The target is the gamma subunit of sarcosine oxidase from Alphaproteobacteria.

Target sequence: MADLHAPATRSGTPGYRRLSLRLRPESAPPALAGLPLPRETGAVSDRAGLAILTLGPGEWLLIGEPGAVPSVAAAGDALGALPHSAVDVSERQIGFTLSGPGAAEVLAAGCPLDLDSAAFPPGRATRTLFHKAEVVLWRQAADRFHIEVWRSFAPYAAALIDQAIADESFRRDM

Starting minibinder sequence: GREELEAFVREIEQAFEGLNPAELKAVHDQYVAEIQQAYREIYKKGIYSPEDIERLAFLNRAEDALQDLYVDALSAQ

Here is the predicted structure of the unmutated complex.
Amino acid sequence: MADLHAPATRSGTPGYRRLSLRLRPESAPPALAGLPLPRETGAVSDRAGLAILTLGPGEWLLIGEPGAVPSVAAAGDALGALPHSAVDVSERQIGFTLSGPGAAEVLAAGCPLDLDSAAFPPGRATRTLFHKAEVVLWRQAADRFHIEVWRSFAPYAAALIDQAIADESFRRDM
Amino acid sequence: GREELEAFVREIEQAFEGLNPAELKAVHDQYVAEIQQAYREIYKKGIYSPEDIERLAFLNRAEDALQDLYVDALSAQ
């Protein structure tokens, strides 16, 4: 039976593709794959099943549904002679979606980031930690987060997210 | 832990700084292939040991550093 009082629900992102992209910041084109390629660290462009997360100067992670994320070859064709590195990391990472009114509280159990909406508003993404796991955290909405983690850490992260959900559920039922 | 990973990244940067773009691409691609092979080996085992997690952390950081070295080398041409 589903827990109707759960403060948050963790779900997967099956079939997601992932491209790690590096360019010199000053050489980056304004757009790629039909979306703006944001220059500001933490900015996100997302539409139609593709998200482009700016993780640092000249560093992006493109994630999304099959067919929306360009292949290494397609990215290279679009970039032409621009110096770049593009690596398909679809098999290297796992994504979770964490949704619900308690999602930020659940993450706070292991994430050092200030998750207040003023400090980390919807539309932002950053590298951070969840316990020992290095993650990319994207706040999609006030109570919805996408979490990217190296595949090797995925069972660890999933178990601790689920434990944090249970802990938050207990705290709320008191 | 993190200090060891950071020291390793500096070793990678020191070891491969100054290589030309073709050499850096080749080294980078070797790390990409090793990461892929490591995941295939672990998939056959069905579990991730602490040693597997640490090895993959080091490999991922090396690959990441080599992406930057490669882009820098291409840009210097």

All structures and binding outcomes described here are computed predictions, not measurements.

## Trial 1

The binder takes three swaps: isoleucine 35 to leucine in helix 2, and glutamate 63 to alanine and glutamine 67 to alanine in helix 3. Ile35 rests against target Arg92, with which Glu63 forms a salt bridge, while Gln67 hydrogen-bonds to target Ser20 and Ser85.

Under these swaps, the interface is predicted to become much weaker. Leu35 and Ala63 make no lasting contact, and Ala67 only grazes the target. Alanine's side chain cannot replace those polar bonds, which probably contributes.

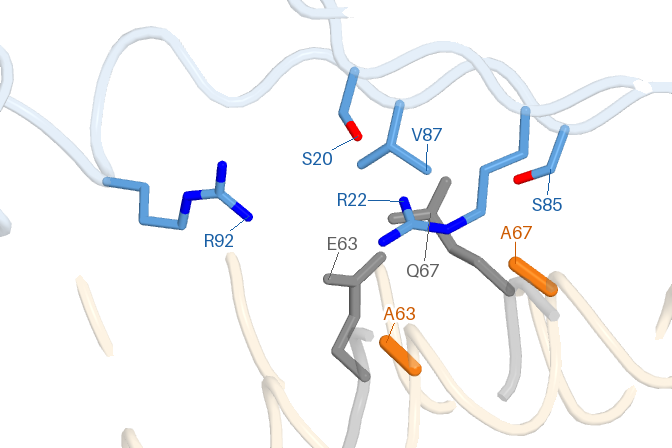
Glutamine 67 and glutamate 63 to alanine, with old side chains gray, new ones orange, and target residues including Ser20, Ser85 and Arg92 blue. Throughout, dashed lines are the polar contacts of just the one model drawn; the text follows the consensus of the predictions, so the two can differ.

## Trial 2

The starting design, still the current lead, receives arginine 2 to tyrosine in helix 1 and alanine 57 to tyrosine in helix 3. Arg2 brushes target Leu129, and Ala57 lies against target Trp150.

With both tyrosines present, modelled binding appears essentially unaffected, and neither is kept. Tyr2 has no stable partner, while Tyr57 still meets Trp150, suggesting room for a ring there.

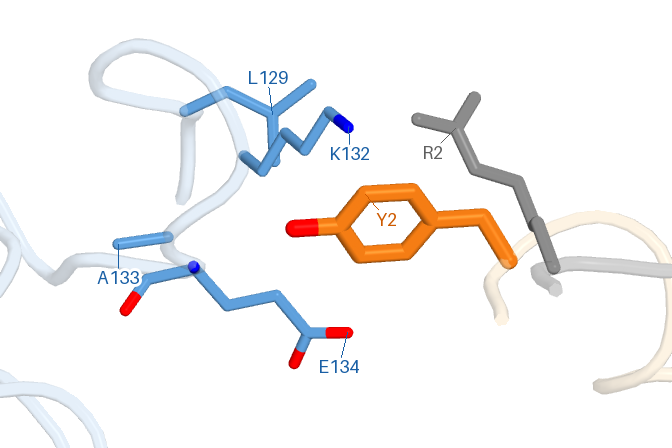
Arginine 2 to tyrosine, with target Leu129, Lys132 and Glu134.

## Trial 3

Helix 3 takes isoleucine 53 to leucine, glutamine 67 to methionine and serine 75 to alanine. Ile53 touches target Ser152 and Phe153, Gln67 bonds to target Ser20 and Ser85, and Ser75 meets target Arg24.

This variant's predicted engagement likely fades. Leu53 and Ala75 lose contact. Met67 lies against target Arg22, His84 and Ser85 but lacks the amide's hydrogen bonds, a plausible cost.

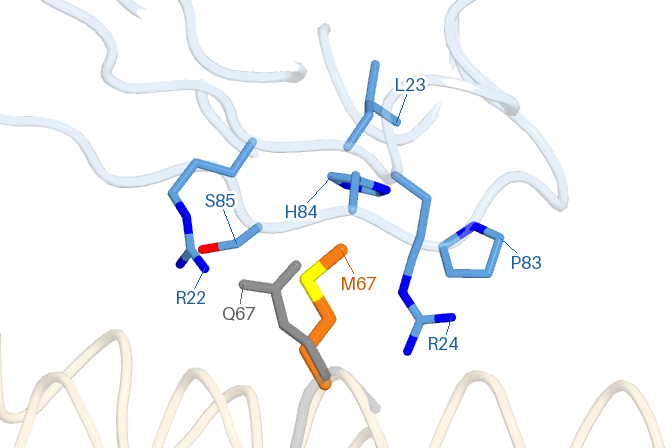
Glutamine 67 to methionine near target Arg22, His84 and Ser85, with the old binder overlaid on the new pose.

## Trial 4

The swaps are arginine 61 to glutamate, glutamate 63 to tryptophan and glutamine 67 to aspartate. Arg61 and Glu63 form salt bridges with target Glu134 and Arg92 respectively, and Gln67 links target Ser20 and Ser85.

It would seem that these swaps leave predicted affinity lower. Trp63 reaches target Val87, Val89 and Arg92, but Glu61 loses its bridge and the shorter Asp67 keeps only Ser85. The lost polar contacts may outweigh the added packing.

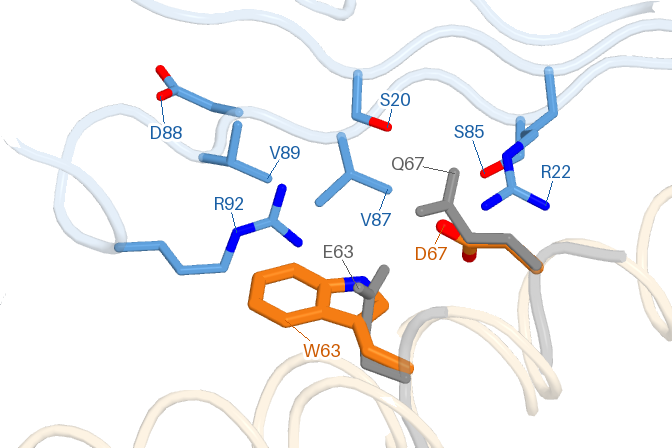
Glutamine 67 to aspartate and glutamate 63 to tryptophan, with target Ser85, Val87 and Arg92.

## Trial 5

This trial combines isoleucine 35 to aspartate with asparagine 60 to methionine and aspartate 64 to glutamate in helix 3. The old residues contact target Arg92, Trp150 and Arg22 respectively, the last through a salt bridge.

Under this combination, the interface is expected to weaken. Asp35 bonds to target Ser152, Met60 touches target Glu134 and Trp150, and the longer Glu64 switches to target Arg127. These contacts apparently fail to replace the originals, including binder Tyr39's hold on Arg92.

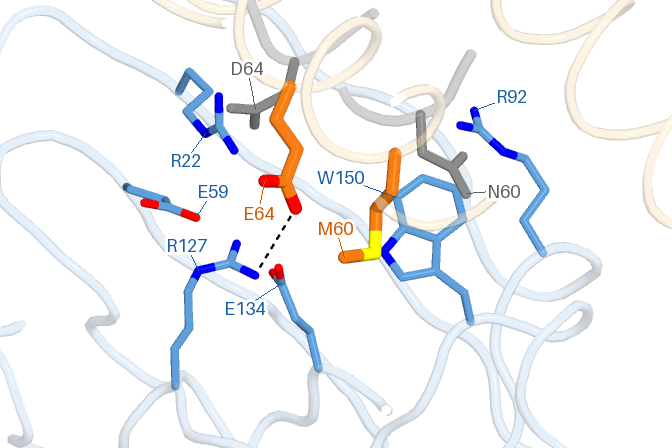
Aspartate 64 to glutamate and asparagine 60 to methionine, with target Arg22, Arg127 and Trp150.

## Trial 6

Helix 3 receives alanine 57 to methionine and valine 71 to histidine. Ala57 touches target Trp150, while Val71 nestles among target Arg22, Leu23, Arg24, His84 and Ser85.

In their presence, computed binding appears diminished. The binder shifts, Met57 only skims target Lys132 and Phe153, and His71 loses Arg24 and His84. A polar ring may fit this patch less well than compact valine.

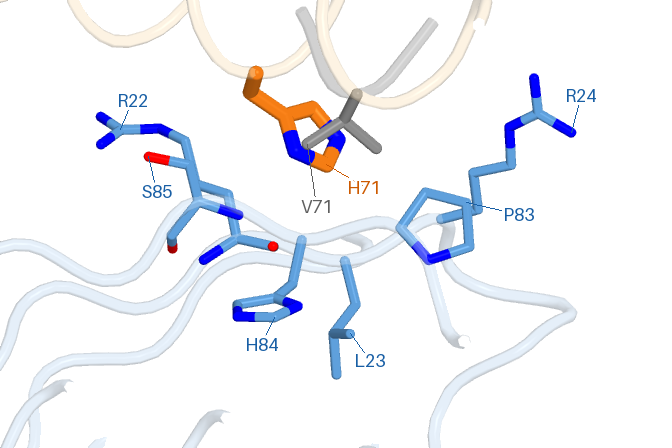
Valine 71 to histidine, with target Arg22, Leu23, Arg24 and Ser85.

## Trial 7

The swaps are isoleucine 35 to serine and asparagine 60 to aspartate. Ile35 leans on target Arg92, and Asn60 on target Trp150.

The variant's modelled engagement likely fades sharply. Asp60 touches both Arg92 and Trp150, but Ser35 has no lasting partner and binder Tyr39 releases Arg92. Lost packing around that arginine could be responsible, as could the new charge at 60.

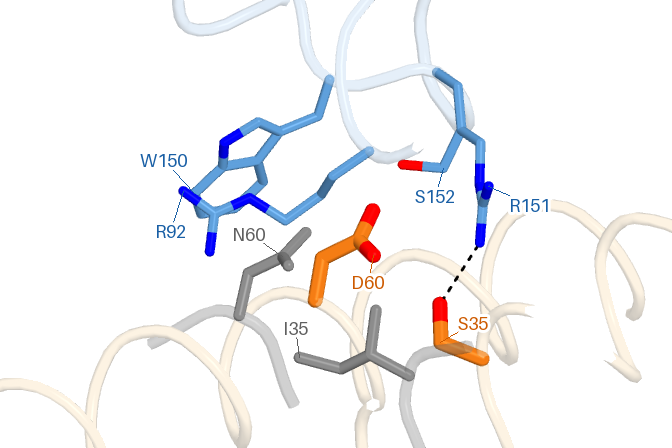
Asparagine 60 to aspartate and isoleucine 35 to serine, with target Arg92 and Trp150.

## Trial 8

Helix 3 takes glutamate 63 to lysine and leucine 74 to isoleucine. Glu63 pairs with target Arg92, and Leu74 sits against target Pro83.

It would seem that the pair leaves predicted affinity far lower. No reliable bound arrangement emerges, so new contacts cannot be read. Repulsion between Lys63 and Arg92 is one possible cause.

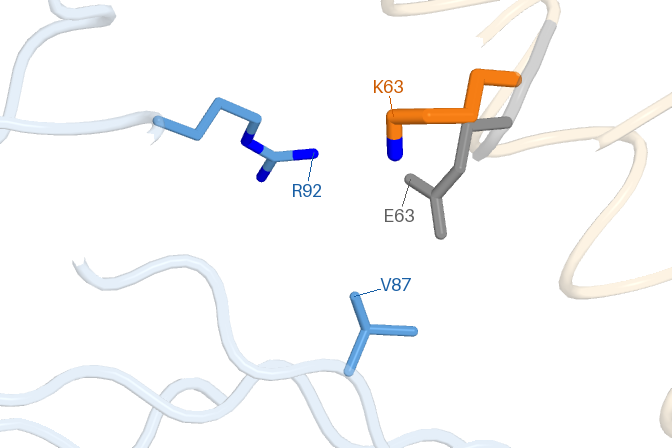
Glutamate 63 to lysine, with target Val87 and Arg92.

## Trial 9

Here the swaps are arginine 2 to aspartate, leucine 56 to tryptophan and alanine 57 to methionine. Arg2 grazes target Leu129, while Leu56 and Ala57, neighbours in helix 3, meet target Ser152 and Trp150 respectively.

Under these swaps, the interface is predicted to become far weaker. The binder cannot be placed with confidence. Two adjacent large side chains might crowd the surface, though no contacts confirm this.

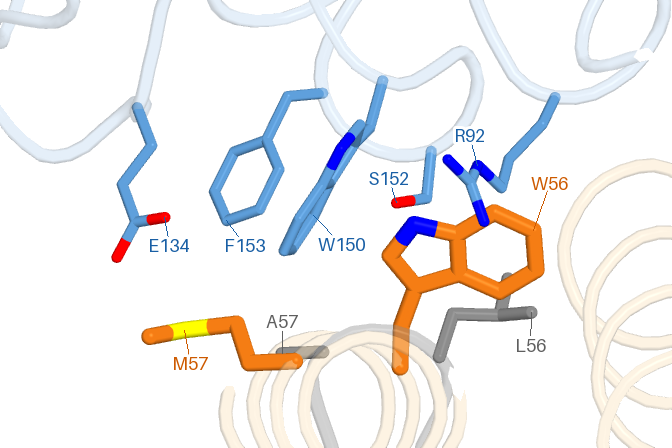
Leucine 56 to tryptophan and alanine 57 to methionine, with target Trp150, Ser152 and Phe153.

## Trial 10

This trial pairs tyrosine 43 to tryptophan in helix 2 with arginine 61 to histidine in helix 3. Tyr43 has no consistent target contact, and Arg61 forms a salt bridge with target Glu134.

In the presence of both, predicted binding appears enhanced, and this becomes the current lead. His61 hydrogen-bonds to Glu134 and rests against target Trp150, while Trp43 remains unengaged. Histidine's polar ring may suit both neighbours, although neither swap is tested alone.

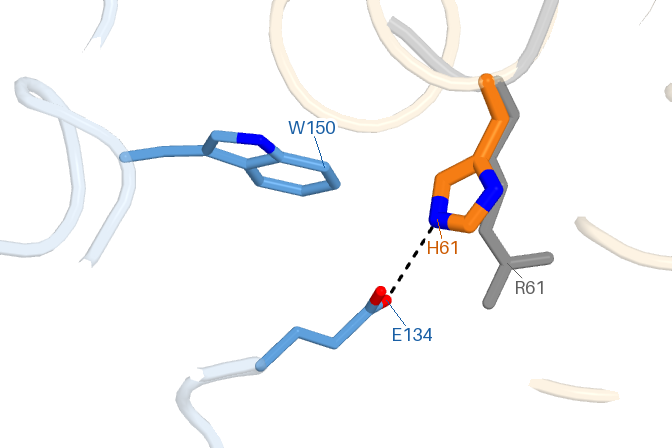
Arginine 61 to histidine, with target Glu134 and Trp150.

## Trial 11

The new lead receives tyrosine 39 to lysine, glutamate 63 to leucine and serine 75 to alanine. Tyr39, in helix 2, bonds to the backbone of target Arg92 and touches target Arg151 and Ser152. Glu63 pairs with Arg92, and Ser75 meets target Arg24.

This variant's computed engagement likely fades. Lys39 bonds to the backbone of target Glu91, Leu63 finds no stable partner, and Ala75 touches target Arg24 and Pro83. Losing the tyrosine ring's broad packing is a plausible cause.

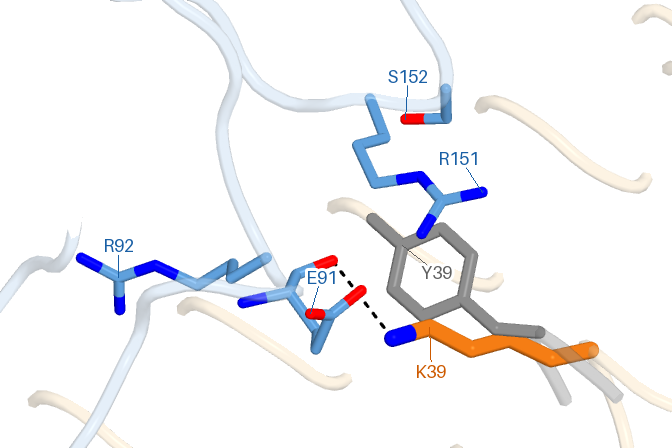
Tyrosine 39 to lysine, with target Glu91, Arg92 and Arg151.

## Trial 12

The swaps are asparagine 60 to aspartate and valine 71 to leucine. Asn60 touches target Arg92 and Trp150, and Val71 occupies the patch around target Leu23.

It would seem that they leave modelled affinity much lower. Asp60 keeps only Trp150, Leu71 trades target Arg24 and Ser85 for Pro83, and binder Gln67 loses its bond to target Ser20. The longer leucine may disturb Gln67 one turn away, though Asp60 is also suspect.

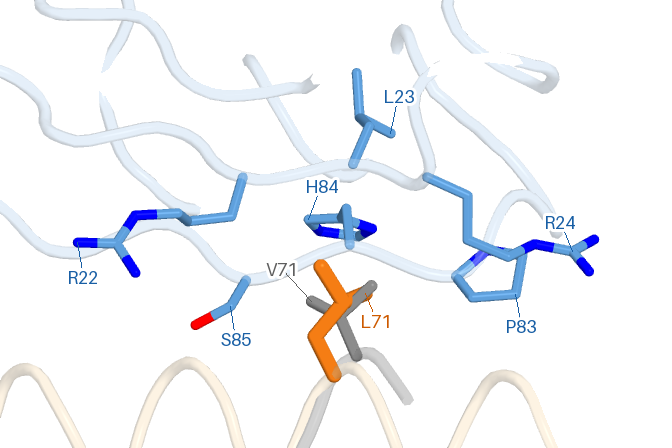
Valine 71 to leucine, with target Leu23, Arg24, Pro83 and Ser85.

## Trial 13

Alanine 26 to valine in helix 2 accompanies glutamate 63 to leucine and serine 75 to alanine. Ala26 has no regular partner, Glu63 pairs with target Arg92, and Ser75 touches target Arg24.

Under these swaps, the interface is predicted to become much stronger, making this the current lead. Leu63 settles against target Val87, Ala75 keeps Arg24, and Val26 stays unengaged. In helix 2, His28 bonds to target Ser85, Val32 meets Val87, and Gln36 bonds to the backbone of target Asp88.

Hydrophobic packing around Val87 may help seat both helices. Trial 11 shares two of these swaps, so the difference presumably lies in keeping Tyr39, adding Val26, or both.

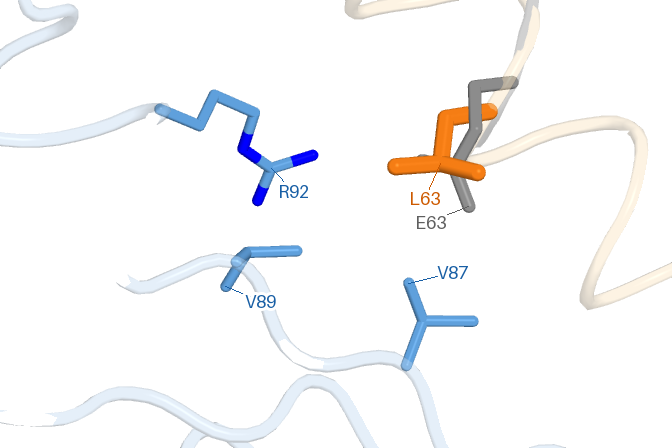
Glutamate 63 to leucine, with target Val87, Val89 and Arg92.

## Trial 14

Helix 3 takes isoleucine 53 to threonine, leucine 56 to arginine and histidine 61 to arginine. Ile53 touches target Phe153, Leu56 brushes target Ser152, and His61 rests against target Trp150.

With these present, modelled binding appears diminished. Thr53 loses contact, Arg56 lies along Trp150 and Phe153, and Arg61 regains its bridge to target Glu134. This aromatic patch may prefer uncharged packing partners.

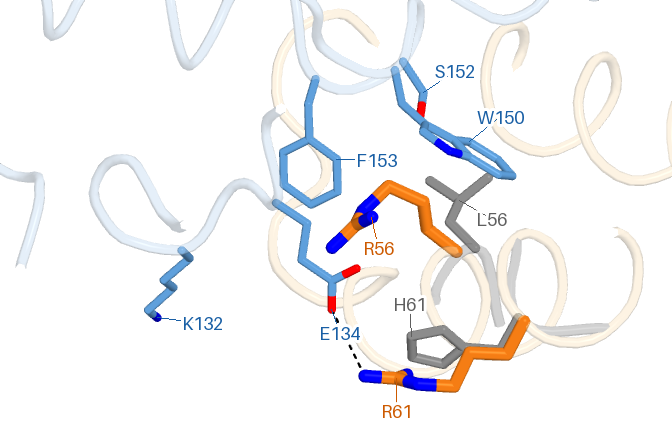
Leucine 56 and histidine 61 to arginine near target Glu134, Trp150 and Phe153, with the old binder overlaid on the new pose.

## Trial 15

The swaps are histidine 28 to phenylalanine, tryptophan 43 to leucine and asparagine 60 to aspartate. His28 bonds to target Ser85, Trp43 now touches target Arg151, and Asn60 meets target Arg92 and Trp150.

The variant's predicted engagement likely falls steeply. All three positions keep their partners, but Phe28 cannot hydrogen-bond, and binder Gln67 loses its bond to the Ser85 backbone. Those losses may matter. Asp60 again accompanies a large drop, which its own contacts do not explain.

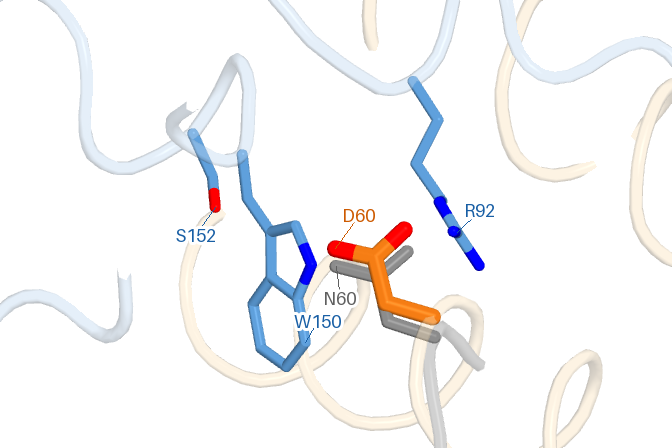
Asparagine 60 to aspartate, with target Arg92, Trp150 and Ser152.

## Trial 16

This trial combines tryptophan 43 to glutamate, alanine 57 to methionine and aspartate 72 to glutamine. Trp43 touches target Arg151, Ala57 meets target Trp150, and Asp72, late in helix 3, forms a salt bridge with target Arg24.

It would seem that these swaps leave computed affinity far lower. Glu43 pairs with Arg151 and Met57 keeps Trp150, but Gln72 disengages and binder Leu63 leaves target Val87. The new salt bridge apparently cannot offset the lost bridge and packing.

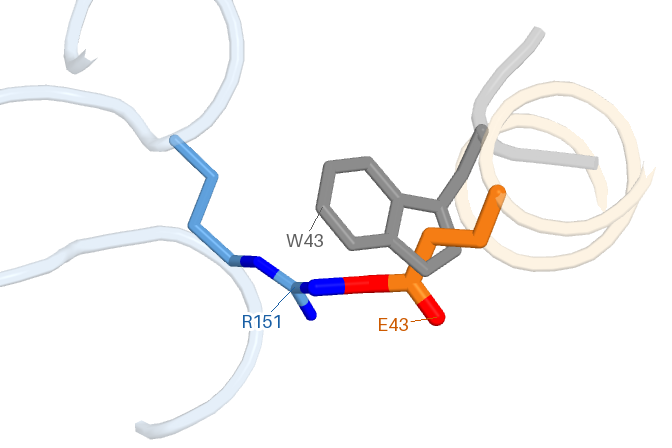
Tryptophan 43 to glutamate beside target Arg151, with the old binder overlaid on the new pose.

## Trial 17

Helix 3 receives glutamine 67 to tryptophan, valine 71 to leucine and leucine 74 to threonine. Gln67 bonds to the side chains and backbones of target Ser20 and Ser85, Val71 fills the patch around target Leu23, and Leu74 touches target Pro83.

Under these swaps, the interface is expected to become much weaker. The binder shifts: Trp67 covers much of valine's former patch, Leu71 and Thr74 bond to target Arg24 (the leucine through its backbone), and binder Ile53 and Asn60 lose their contacts. The added bulk probably displaces the helix.

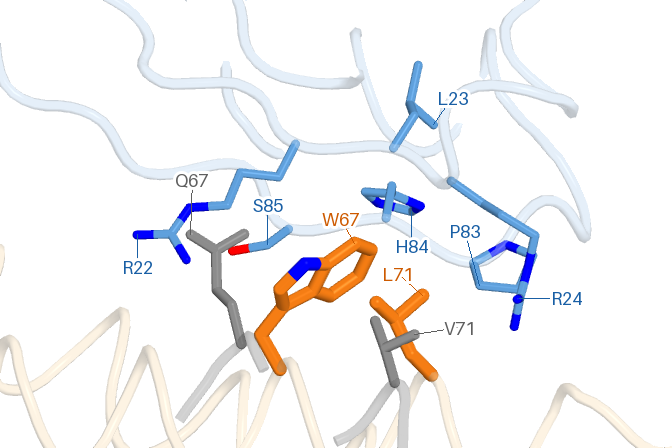
Glutamine 67 to tryptophan and valine 71 to leucine near target Leu23, Arg24 and Ser85, with the old binder overlaid on the new pose.

## What the predictions favor

The best design comes from trial 13 and is predicted to bind far better than the start. It carries Val26, Trp43, His61, Leu63 and Ala75.

Final sequence: GREELEAFVREIEQAFEGLNPAELKVVHDQYVAEIQQAYREIWKKGIYSPEDIERLAFLNHALDALQDLYVDALAAQ

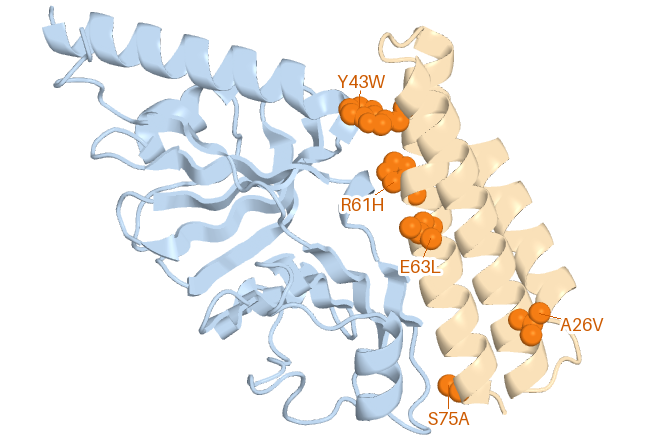
The final complex, with the target pale blue, the binder pale orange, and side chains that differ from the start as orange spheres.

Because every trial combines swaps, preferences at single positions are inferences. The predictions favor an interface carried by binder helix 3. Gln67 supplies an amide to target Ser20 and Ser85, with compact, hydrophobic Val71 beside it. Acidic Asp64, Asp68 and Asp72 complement the target's Arg22, Arg24 and Arg92. Uncharged Ile53, Ala57, Asn60 and His61 cover target Trp150 and Phe153, and Leu74 covers target Pro83.

Leucine at 63 can serve in place of a salt bridge when it joins binder Val32 against target Val87. From helix 2, the predictions favor hydrogen-bonding side chains at 28 and 36, and aromatic rings at 39 and 43 against target Arg92 and Arg151.

They consistently disfavor variants that replace binder Gln67, enlarge Val71, or carry aspartate at 60 or methionine at 57, although tyrosine is tolerated at 57. Lysine at 39 or 63 also looks best avoided, on the evidence of one trial each.